# Minibinder edits against a TenI domain-containing protein

The target is a thiamine phosphate synthase/TenI domain-containing protein from Vibrionaceae.

Target sequence: MSQLPRKYAITGNEEELDTIIKMLEKNRANEMCQIRAKTHSLTSLKQILGPKLSGIVLINSSSYDGSQLGPFHGVHLTSKDAQDNALIQDIKKAGARYIAASCHNQAELEIANRIKCDFVTLSPVHIASCHPEAATIGWQGFSKLAKFAIMPVFALGGVGADDLTTAQQHGAYGVAGVSNFWQ

Starting binder: MDEEMIELKLELRDLLRRYREEYEDPELDRRILELIDEFLEKIRKTDDPEEIRAYFREFVNKVRDAIAEFEAQ

Predicted starting complex, target first:
Amino acid sequence: MSQLPRKYAITGNEEELDTIIKMLEKNRANEMCQIRAKTHSLTSLKQILGPKLSGIVLINSSSYDGSQLGPFHGVHLTSKDAQDNALIQDIKKAGARYIAASCHNQAELEIANRIKCDFVTLSPVHIASCHPEAATIGWQGFSKLAKFAIMPVFALGGVGADDLTTAQQHGAYGVAGVSNFWQ
Amino acid sequence: MDEEMIELKLELRDLLRRYREEYEDPELDRRILELIDEFLEKIRKTDDPEEIRAYFREFVNKVRDAIAEFEAQ
Repeated sequence: MSQLPRKYAITGNEEELDTIIKMLEKNRANEMCQIRAKTHSLTSLKQILGPKLSGIVLINSSSYDGSQLGPFHGVHLTSKDAQDNALIQDIKKAGARYIAASCHNQAELEIANRIKCDFVTLSPVHIASCHPEAATIGWQGFSKLAKFAIMPVFALGGVGADDLTTAQQHGAYGVAGVSNFWQ
Repeated sequence: MDEEMIELKLELRDLLRRYREEYEDPELDRRILELIDEFLEKIRKTDDPEEIRAYFREFVNKVRDAIAEFEAQ
């Protein structure tokens, strides 16, 4: 029985494709990741990254350009794109095996429920100390929000790969992040 | 760690993926969305983990039954 991986590695938003290639080469052991390259089209990403992919790989919805998803396995929807039903239907027709969404509150989790996402991220659990004014949900808030998700929830935001047990104690299926996920 | 809730979420995910791949019927979709709304109304009223688990299990069973009912027609 195939099981959804517990760790979800995400590339940085502004990364050069050469940097993303190096990250993919270093991270052959990751079972699931998101290529978060919002300034690059799906067509461009297929050409350059396709030969390098291993495991389950999603693109960010901002890269979707209407072409077929293969060799990518799915799309991670921004919270805005999760509200765009026409886009979501297009992505399904393009061959998405996985549809995920970014969620930050109860309303966004309920949207993810209605579109029947395969999994979601719920963020930010914590914020880096250099952003003390940013609203965070904390582990208690995470627990209260996660009950509204009908699908697996990945904890994101100030969470590392070593936080899996803590996250699971608060209702997460797994953990997601950029730093410490690309060894 | 609430292992049963994780397992129930994975069961539901598998049911919804199979439904999406085999059927994609607007009436069945509407019934599933109604079941989701019903579940969420129950969840809004409680923070008790045991009640939440019981409501989620009931919800998964109702989704399974709705799919089976549709298949029998």

All structures and binding effects described here are computed predictions, not measurements.

## M1Q/L10D/L33M

Binder M1 grazed target Q168 and Q169, L10 in helix 1 rested on target Y173, and L33 in helix 2 lay against target R114. The variant scored below the starting design, which remained the current lead. M33 preserved the contact, but Q1 made none reliably and D10 only brushed target Q3 and Y173. A short carboxylate may have been a poor partner for the aromatic ring.

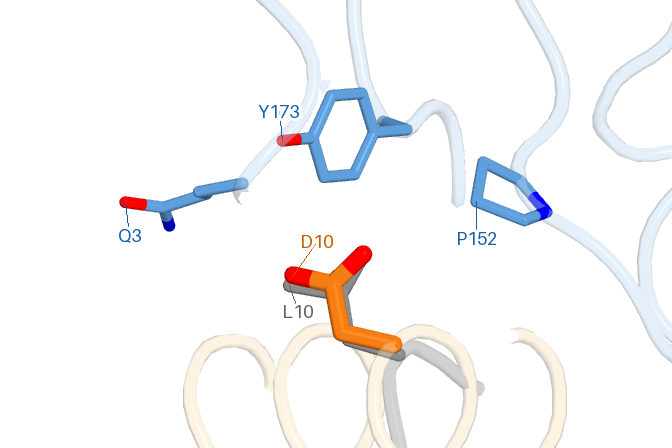
L10D with target Q3, P152 and Y173; close-ups show the old side chain in gray, the new one in orange and target residues in blue. In every panel, a dashed line is a polar contact in that particular model; the text goes by what most predictions agree on, which may be fewer bonds.

## R13H/I36E/F39G

R13 in helix 1 formed a salt bridge with target D118. In helix 2, I36 and F39 both touched target I150, and I36 also met target N113. Predicted binding was much weaker. H13 offered target D118 a hydrogen bond instead, E36 paired with target K116, and G39 had no lasting contact. The new charge pair apparently could not make up for stripping nonpolar cover from target I150.

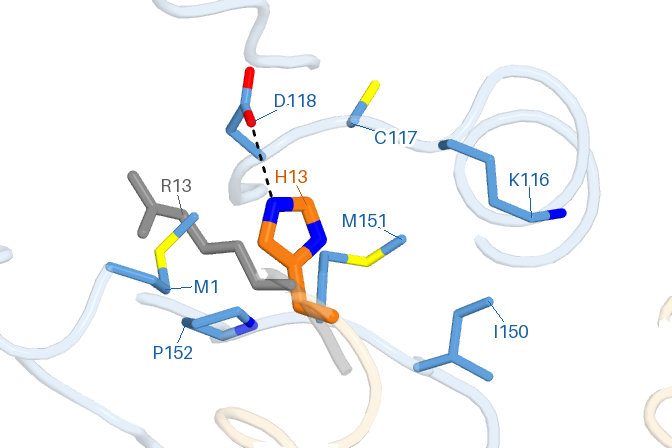
R13H with target K116, D118 and I150.

## K9Y/I36R/D47L

K9 in helix 1 hydrogen-bonded to the target A149 backbone and lay along target M151 and P152. I36 contacted target N113 and I150, while D47, in a loop, paired with target K147. The calculation strongly disfavored this combination. No reliable complex emerged, leaving the cause unresolved, though arginine would plausibly clash with the nonpolar setting of position 36.

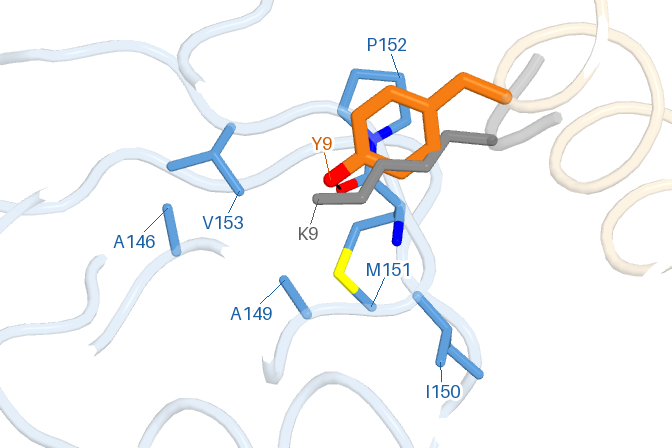
K9Y with target A149, I150, M151 and P152.

## I6H/R13Y/R17W

Along helix 1, I6 touched target Y173, both arginines formed salt bridges with target D118, and R17 also bonded to the target R97 backbone. By the model, the variant was far less likely to bind. H6 gained a hydrogen bond to the target A172 backbone. Y13 still touched target D118 and W17 target R97, but neither ring could supply the positive charge, a likely source of the penalty.

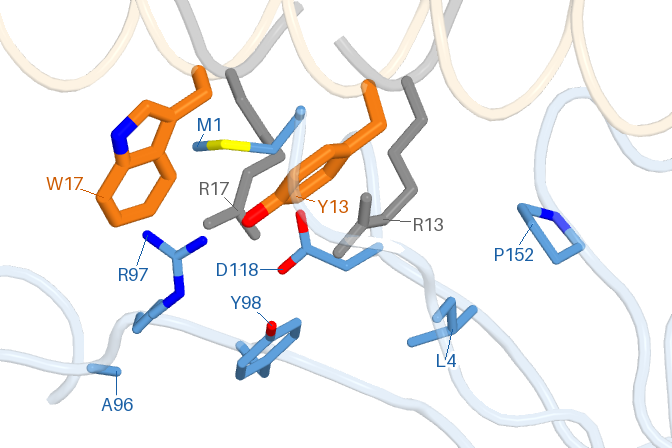
R13Y/R17W with target R97, Y98 and D118.

## L16H/D37E/T46V

Binder L16 leaned on target K116, D37 skimmed target R114, and the T46 backbone bonded to target K147. Predicted binding was essentially unchanged, so the current lead stayed. Each replacement reproduced its predecessor's contact, although binder R44 lost its hold on target E110 and F148. Valine probably sufficed at 46 because that bond came from the main chain.

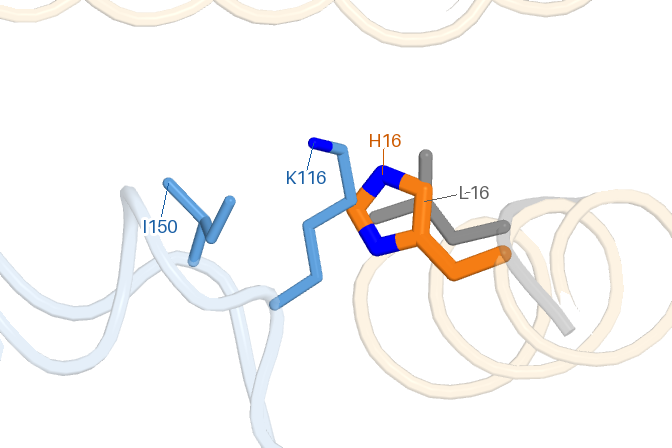
L16H with target K116 and I150.

## K9E/D47K/I52L

Binder K9 engaged target A149, M151 and P152, while D47 and I52, the latter in helix 3, both met target K147. These edits were computed to be highly unfavorable. The model could not place the binder with confidence. Both charge reversals were suspect: glutamate cannot donate lysine's hydrogen bond, and K47 would face another positive charge.

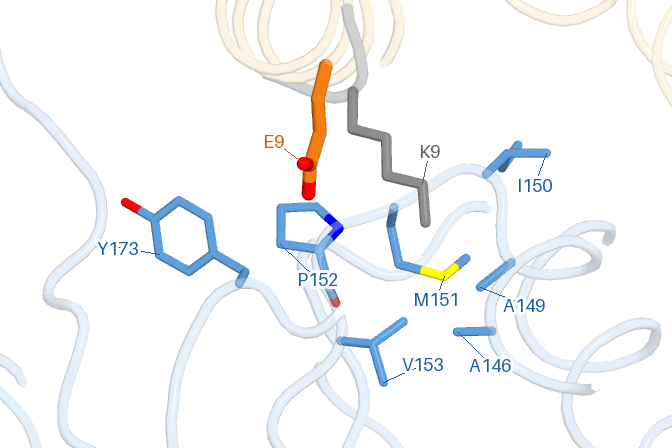
K9E, with the variant overlaid on the earlier design's pose, beside target A149, M151 and P152.

## M1Y/R13Y/D47Q

Binder M1 lightly touched target Q168 and Q169, while R13 and D47 made salt bridges to target D118 and K147, respectively. The variant scored below the current lead. Y1 made new backbone contacts, including with target S143 and K147, and Y13 shifted onto target I150, M151, P152 and Y173. Q47 scarcely reached target K147. The lost charge pairs may have outweighed the added packing.

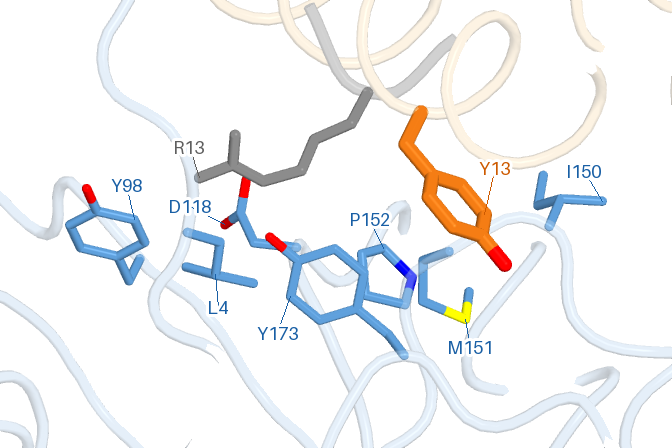
R13Y with target D118, I150, P152 and Y173.

## K9R/L33G/I43F

Binder K9 bonded to the target A149 backbone, L33 touched target R114, and I43 in helix 2 sat against target K147 and F148. Predicted binding became far weaker. R9 added a bond to the target A146 backbone, but G33 lost its contact and F43 retained only the backbone bond to target K147. Binder F39 also left target I150. A helix-loosening glycine and an oversized ring may have unseated helix 2.

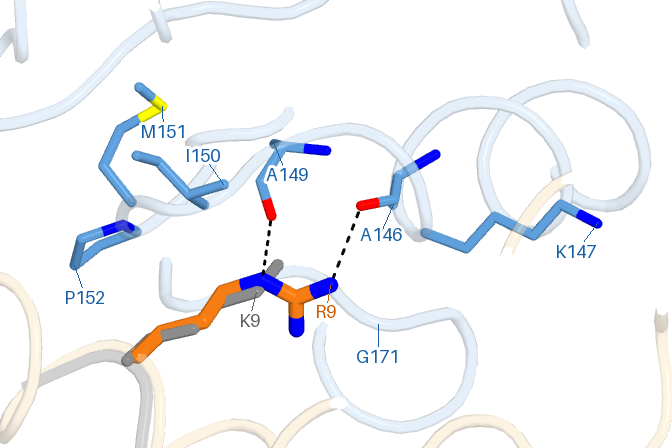
K9R with target A146, A149, I150 and P152.

## R13W/I36F/I43V

Binder R13 paired with target D118, I36 covered target N113 and I150, and I43 met target K147 and F148. This set was heavily disfavored by the calculation. F36 kept its partners, and V43 still touched target F148. W13 bonded to the target D118 backbone and reached target P152, which binder K9 vacated. The missing salt bridge and crowding by tryptophan were plausible causes.

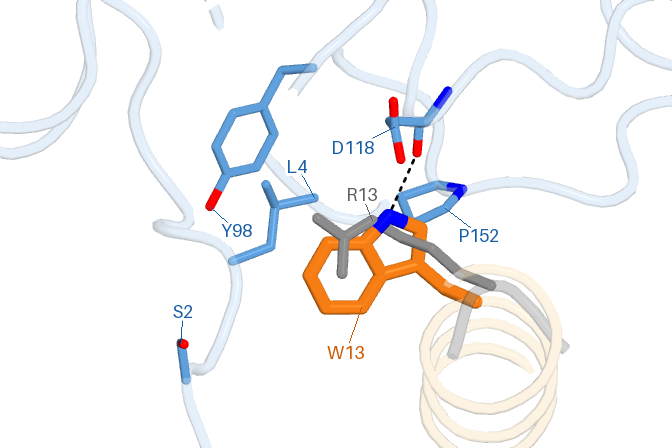
R13W with target L4, D118 and P152.

## I6F/I36N/F56K

Binder I6 rested on target Y173, I36 on target N113 and I150, and F56 in helix 3 on target I150. The model rated the variant less likely to bind. F6 spread onto target Q168, G171 and A172, but N36 made only faint contact and K56 bonded to the target I150 backbone in place of packing. Polar groups seemed poor substitutes around that isoleucine.

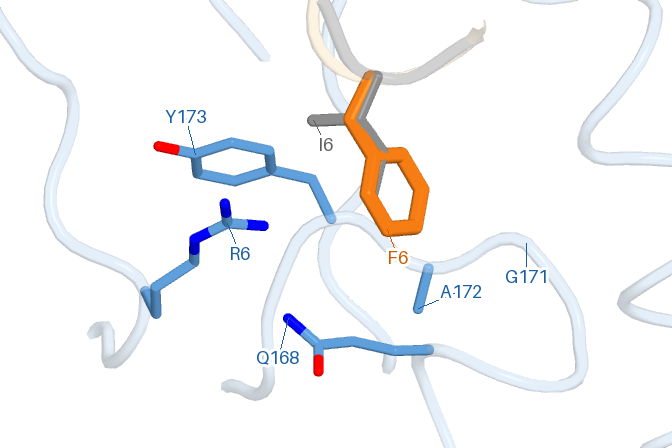
I6F with target Q168, G171, A172 and Y173.

## L40A/F56L/V60I

Binder L40 in helix 2 touched target E110 and F148, F56 touched target I150, and V60 had no consistent partner. The edits were computed to be unfavorable. A40 only grazed target E110, and neither L56 nor I60 held a target contact. Leucine may have lacked the reach of phenylalanine at 56, although no edit was isolated.

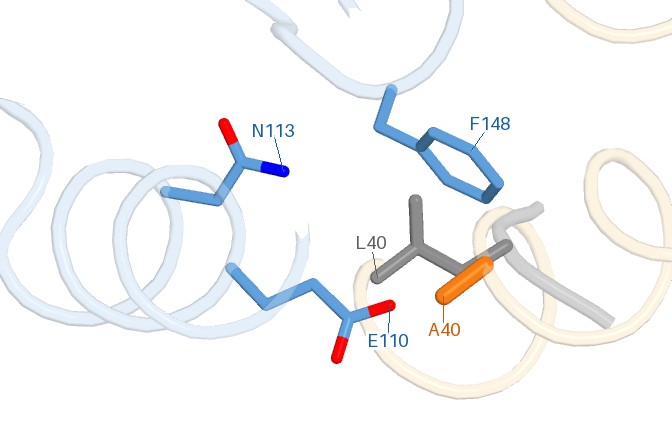
L40A with target E110, N113 and F148.

## I36F/F39Y/F56H

All three original binder residues converged on target I150, with I36 also touching target N113. The variant scored far below the current lead. F36 and Y39 still met target I150, but H56 hardly did, and binder I32 slipped off target K116. The cluster appeared sensitive to added bulk and polarity even when every replacement was aromatic.

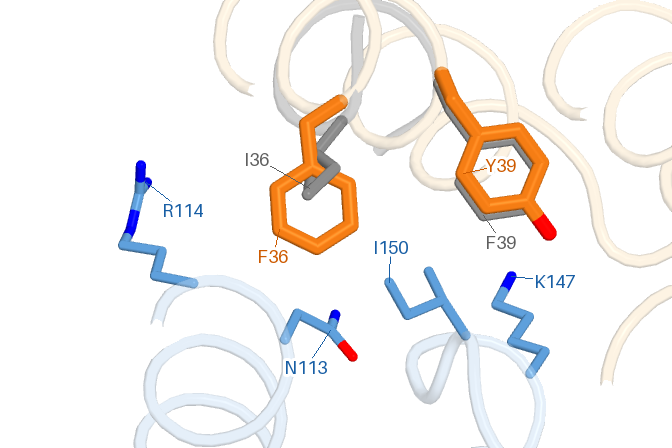
I36F/F39Y with target N113, R114, K147 and I150.

## I6M/L40D/I43V

Binder I6 contacted target Y173, L40 target E110 and F148, and I43 target K147 and F148. By the model, binding became much less likely. There was no dependable pose to inspect. One possibility was repulsion between binder D40 and target E110.

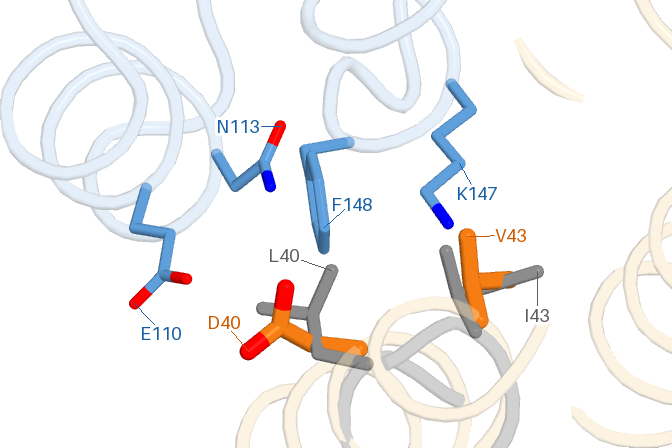
L40D/I43V, with the variant overlaid on the earlier design's pose, beside target E110, K147 and F148.

## L33P/F39K/I52G

Binder L33 lay against target R114, F39 against target I150, and I52 against target K147. The calculation found these edits strongly unfavorable and settled on no trustworthy complex. Proline and glycine could have destabilized helices 2 and 3, while lysine would have brought charge into the nonpolar cluster.

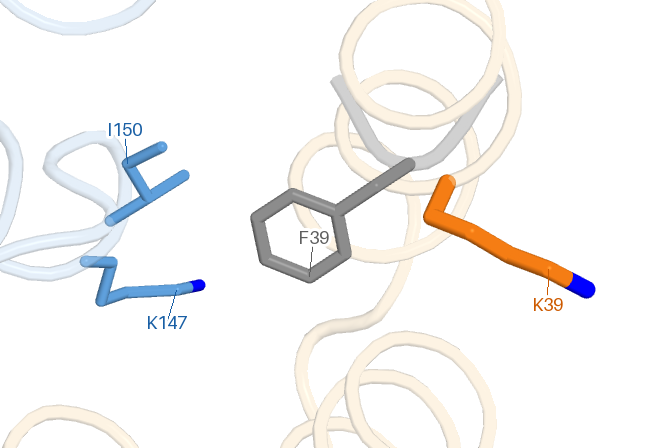
F39K with target K147 and I150.

## M1Y/L33W/R44H

Binder M1 brushed target Q168 and Q169, L33 touched target R114, and R44 paired with target E110 while resting on target F148. The variant scored about level with the current lead and was not carried forward. Y1 hydrogen-bonded to target R6 and W33 to the target R114 backbone, while H44 lost the salt bridge. Either that bridge mattered little or the gains offset it.

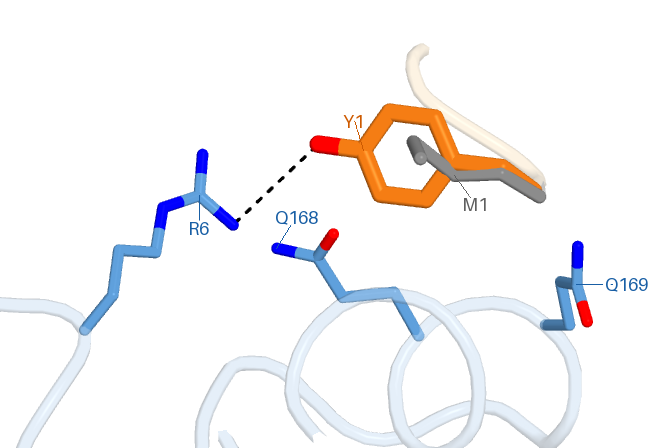
M1Y with target R6, Q168 and Q169.

## L33N/L40S/I43V

Along helix 2, L33 met target R114, L40 target E110 and F148, and I43 target K147 and F148. Predicted binding was stronger, and this variant became the current lead. N33 stayed against target R114 and added a hydrogen bond to target K116. S40 made only glancing contacts, while V43 kept the backbone bond to target K147 and packing on target F148. Asparagine's amide may have suited the basic patch, though the edits shared the credit. V43 had also appeared in poorly scoring variants, so it was no guarantee alone.

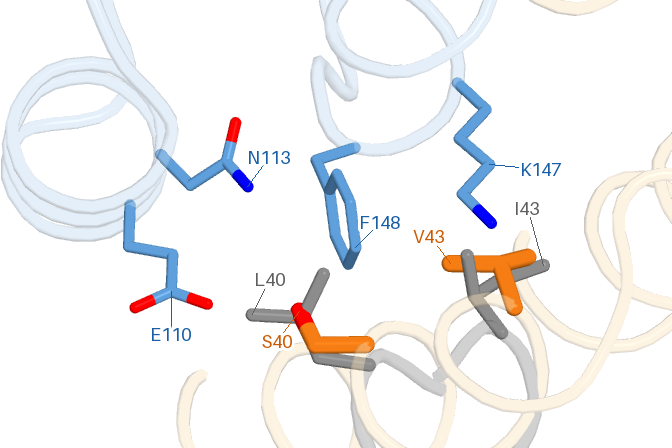
I43V/L40S with target E110, N113, K147 and F148.

## K9Y/D14E/N61D

In the new lead, binder K9 bonded to the target A149 backbone and touched target M151, D14 skimmed target M1, and N61 had no stable contact. The calculation favored the variant, which took over as the current lead. Y9 gave up the hydrogen bond but covered target I150, M151 and P152, a nonpolar stretch that probably suited its ring. E14 settled against target M1, and D61 stayed uninvolved. Binder I6 and L10 now touched target Q3. The earlier poor result with K9Y may therefore have reflected its companions, I36R/D47L.

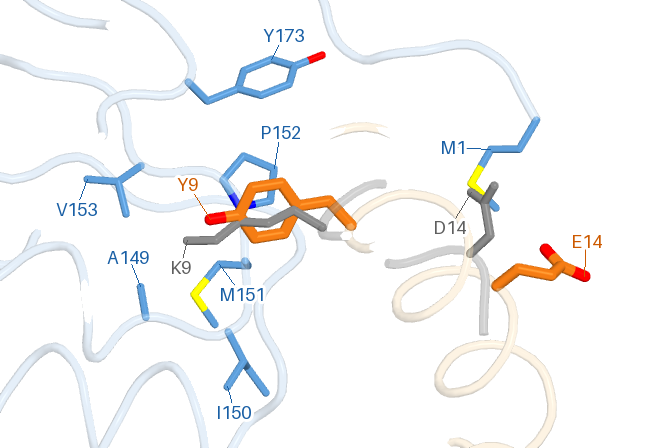
K9Y/D14E with target M1, I150, M151 and P152.

## I6L/Y9K/L16S

Binder I6 touched target Q3, Y9 covered target I150 through P152, and L16 leaned on target K116. Predicted binding was weaker than for the current lead, which was retained. K9 recovered its bond to the target A149 backbone but left target I150, L6 moved to target Y173, and S16 scarcely reached target K116. Reduced nonpolar contact at 9 and 16 was a reasonable explanation.

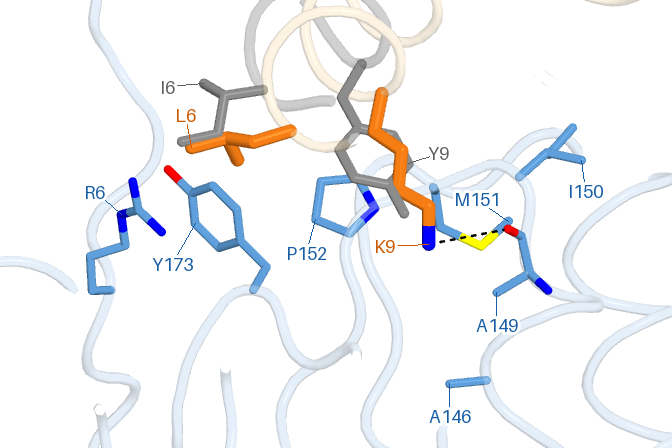
Y9K/I6L with target A149, I150, P152 and Y173.

## Final design and target preferences

The best design carried K9Y/D14E/L33N/L40S/I43V/N61D. It scored above the starting binder and had a confidently predicted interface.

Final binder: MDEEMIELYLELRELLRRYREEYEDPELDRRINELIDEFSEKVRKTDDPEEIRAYFREFVDKVRDAIAEFEAQ

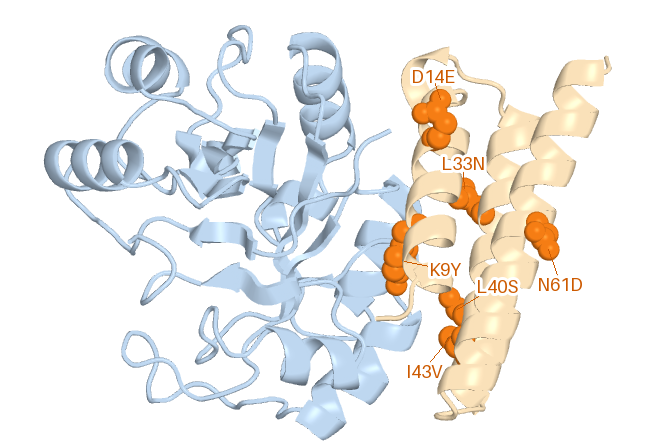
The whole final complex, with the target in pale blue, the binder in pale orange and side chains that differ from the start as orange spheres.

The predictions favored nonpolar cover for target I150, supplied by binder Y9, L12, I36, F39, F56 and F59. Every variant that altered 36, 39 or 56 scored lower, whether it introduced charge, polarity or a different size.

Around that center, the calculation favored complementary charges: binder R13 with target D118, and binder D47 with target K147. All variants replacing either fared worse. The final model also paired binder D29 with target K116 and binder D37 with target R114, and placed the amide of binder N33 beside those basic residues. Small side chains, serine at binder 40 and valine at 43, were compatible with the region around target F148.

Because edits always came in groups, these preferences remained inferences. The predictions argued against trading the helix 1 arginines for rings, putting like charges opposite target E110 or K147, and placing glycine or proline within the helices. Extra contacts at the binder's N-terminal end did not rescue variants that gave up the central packing or its flanking salt bridges.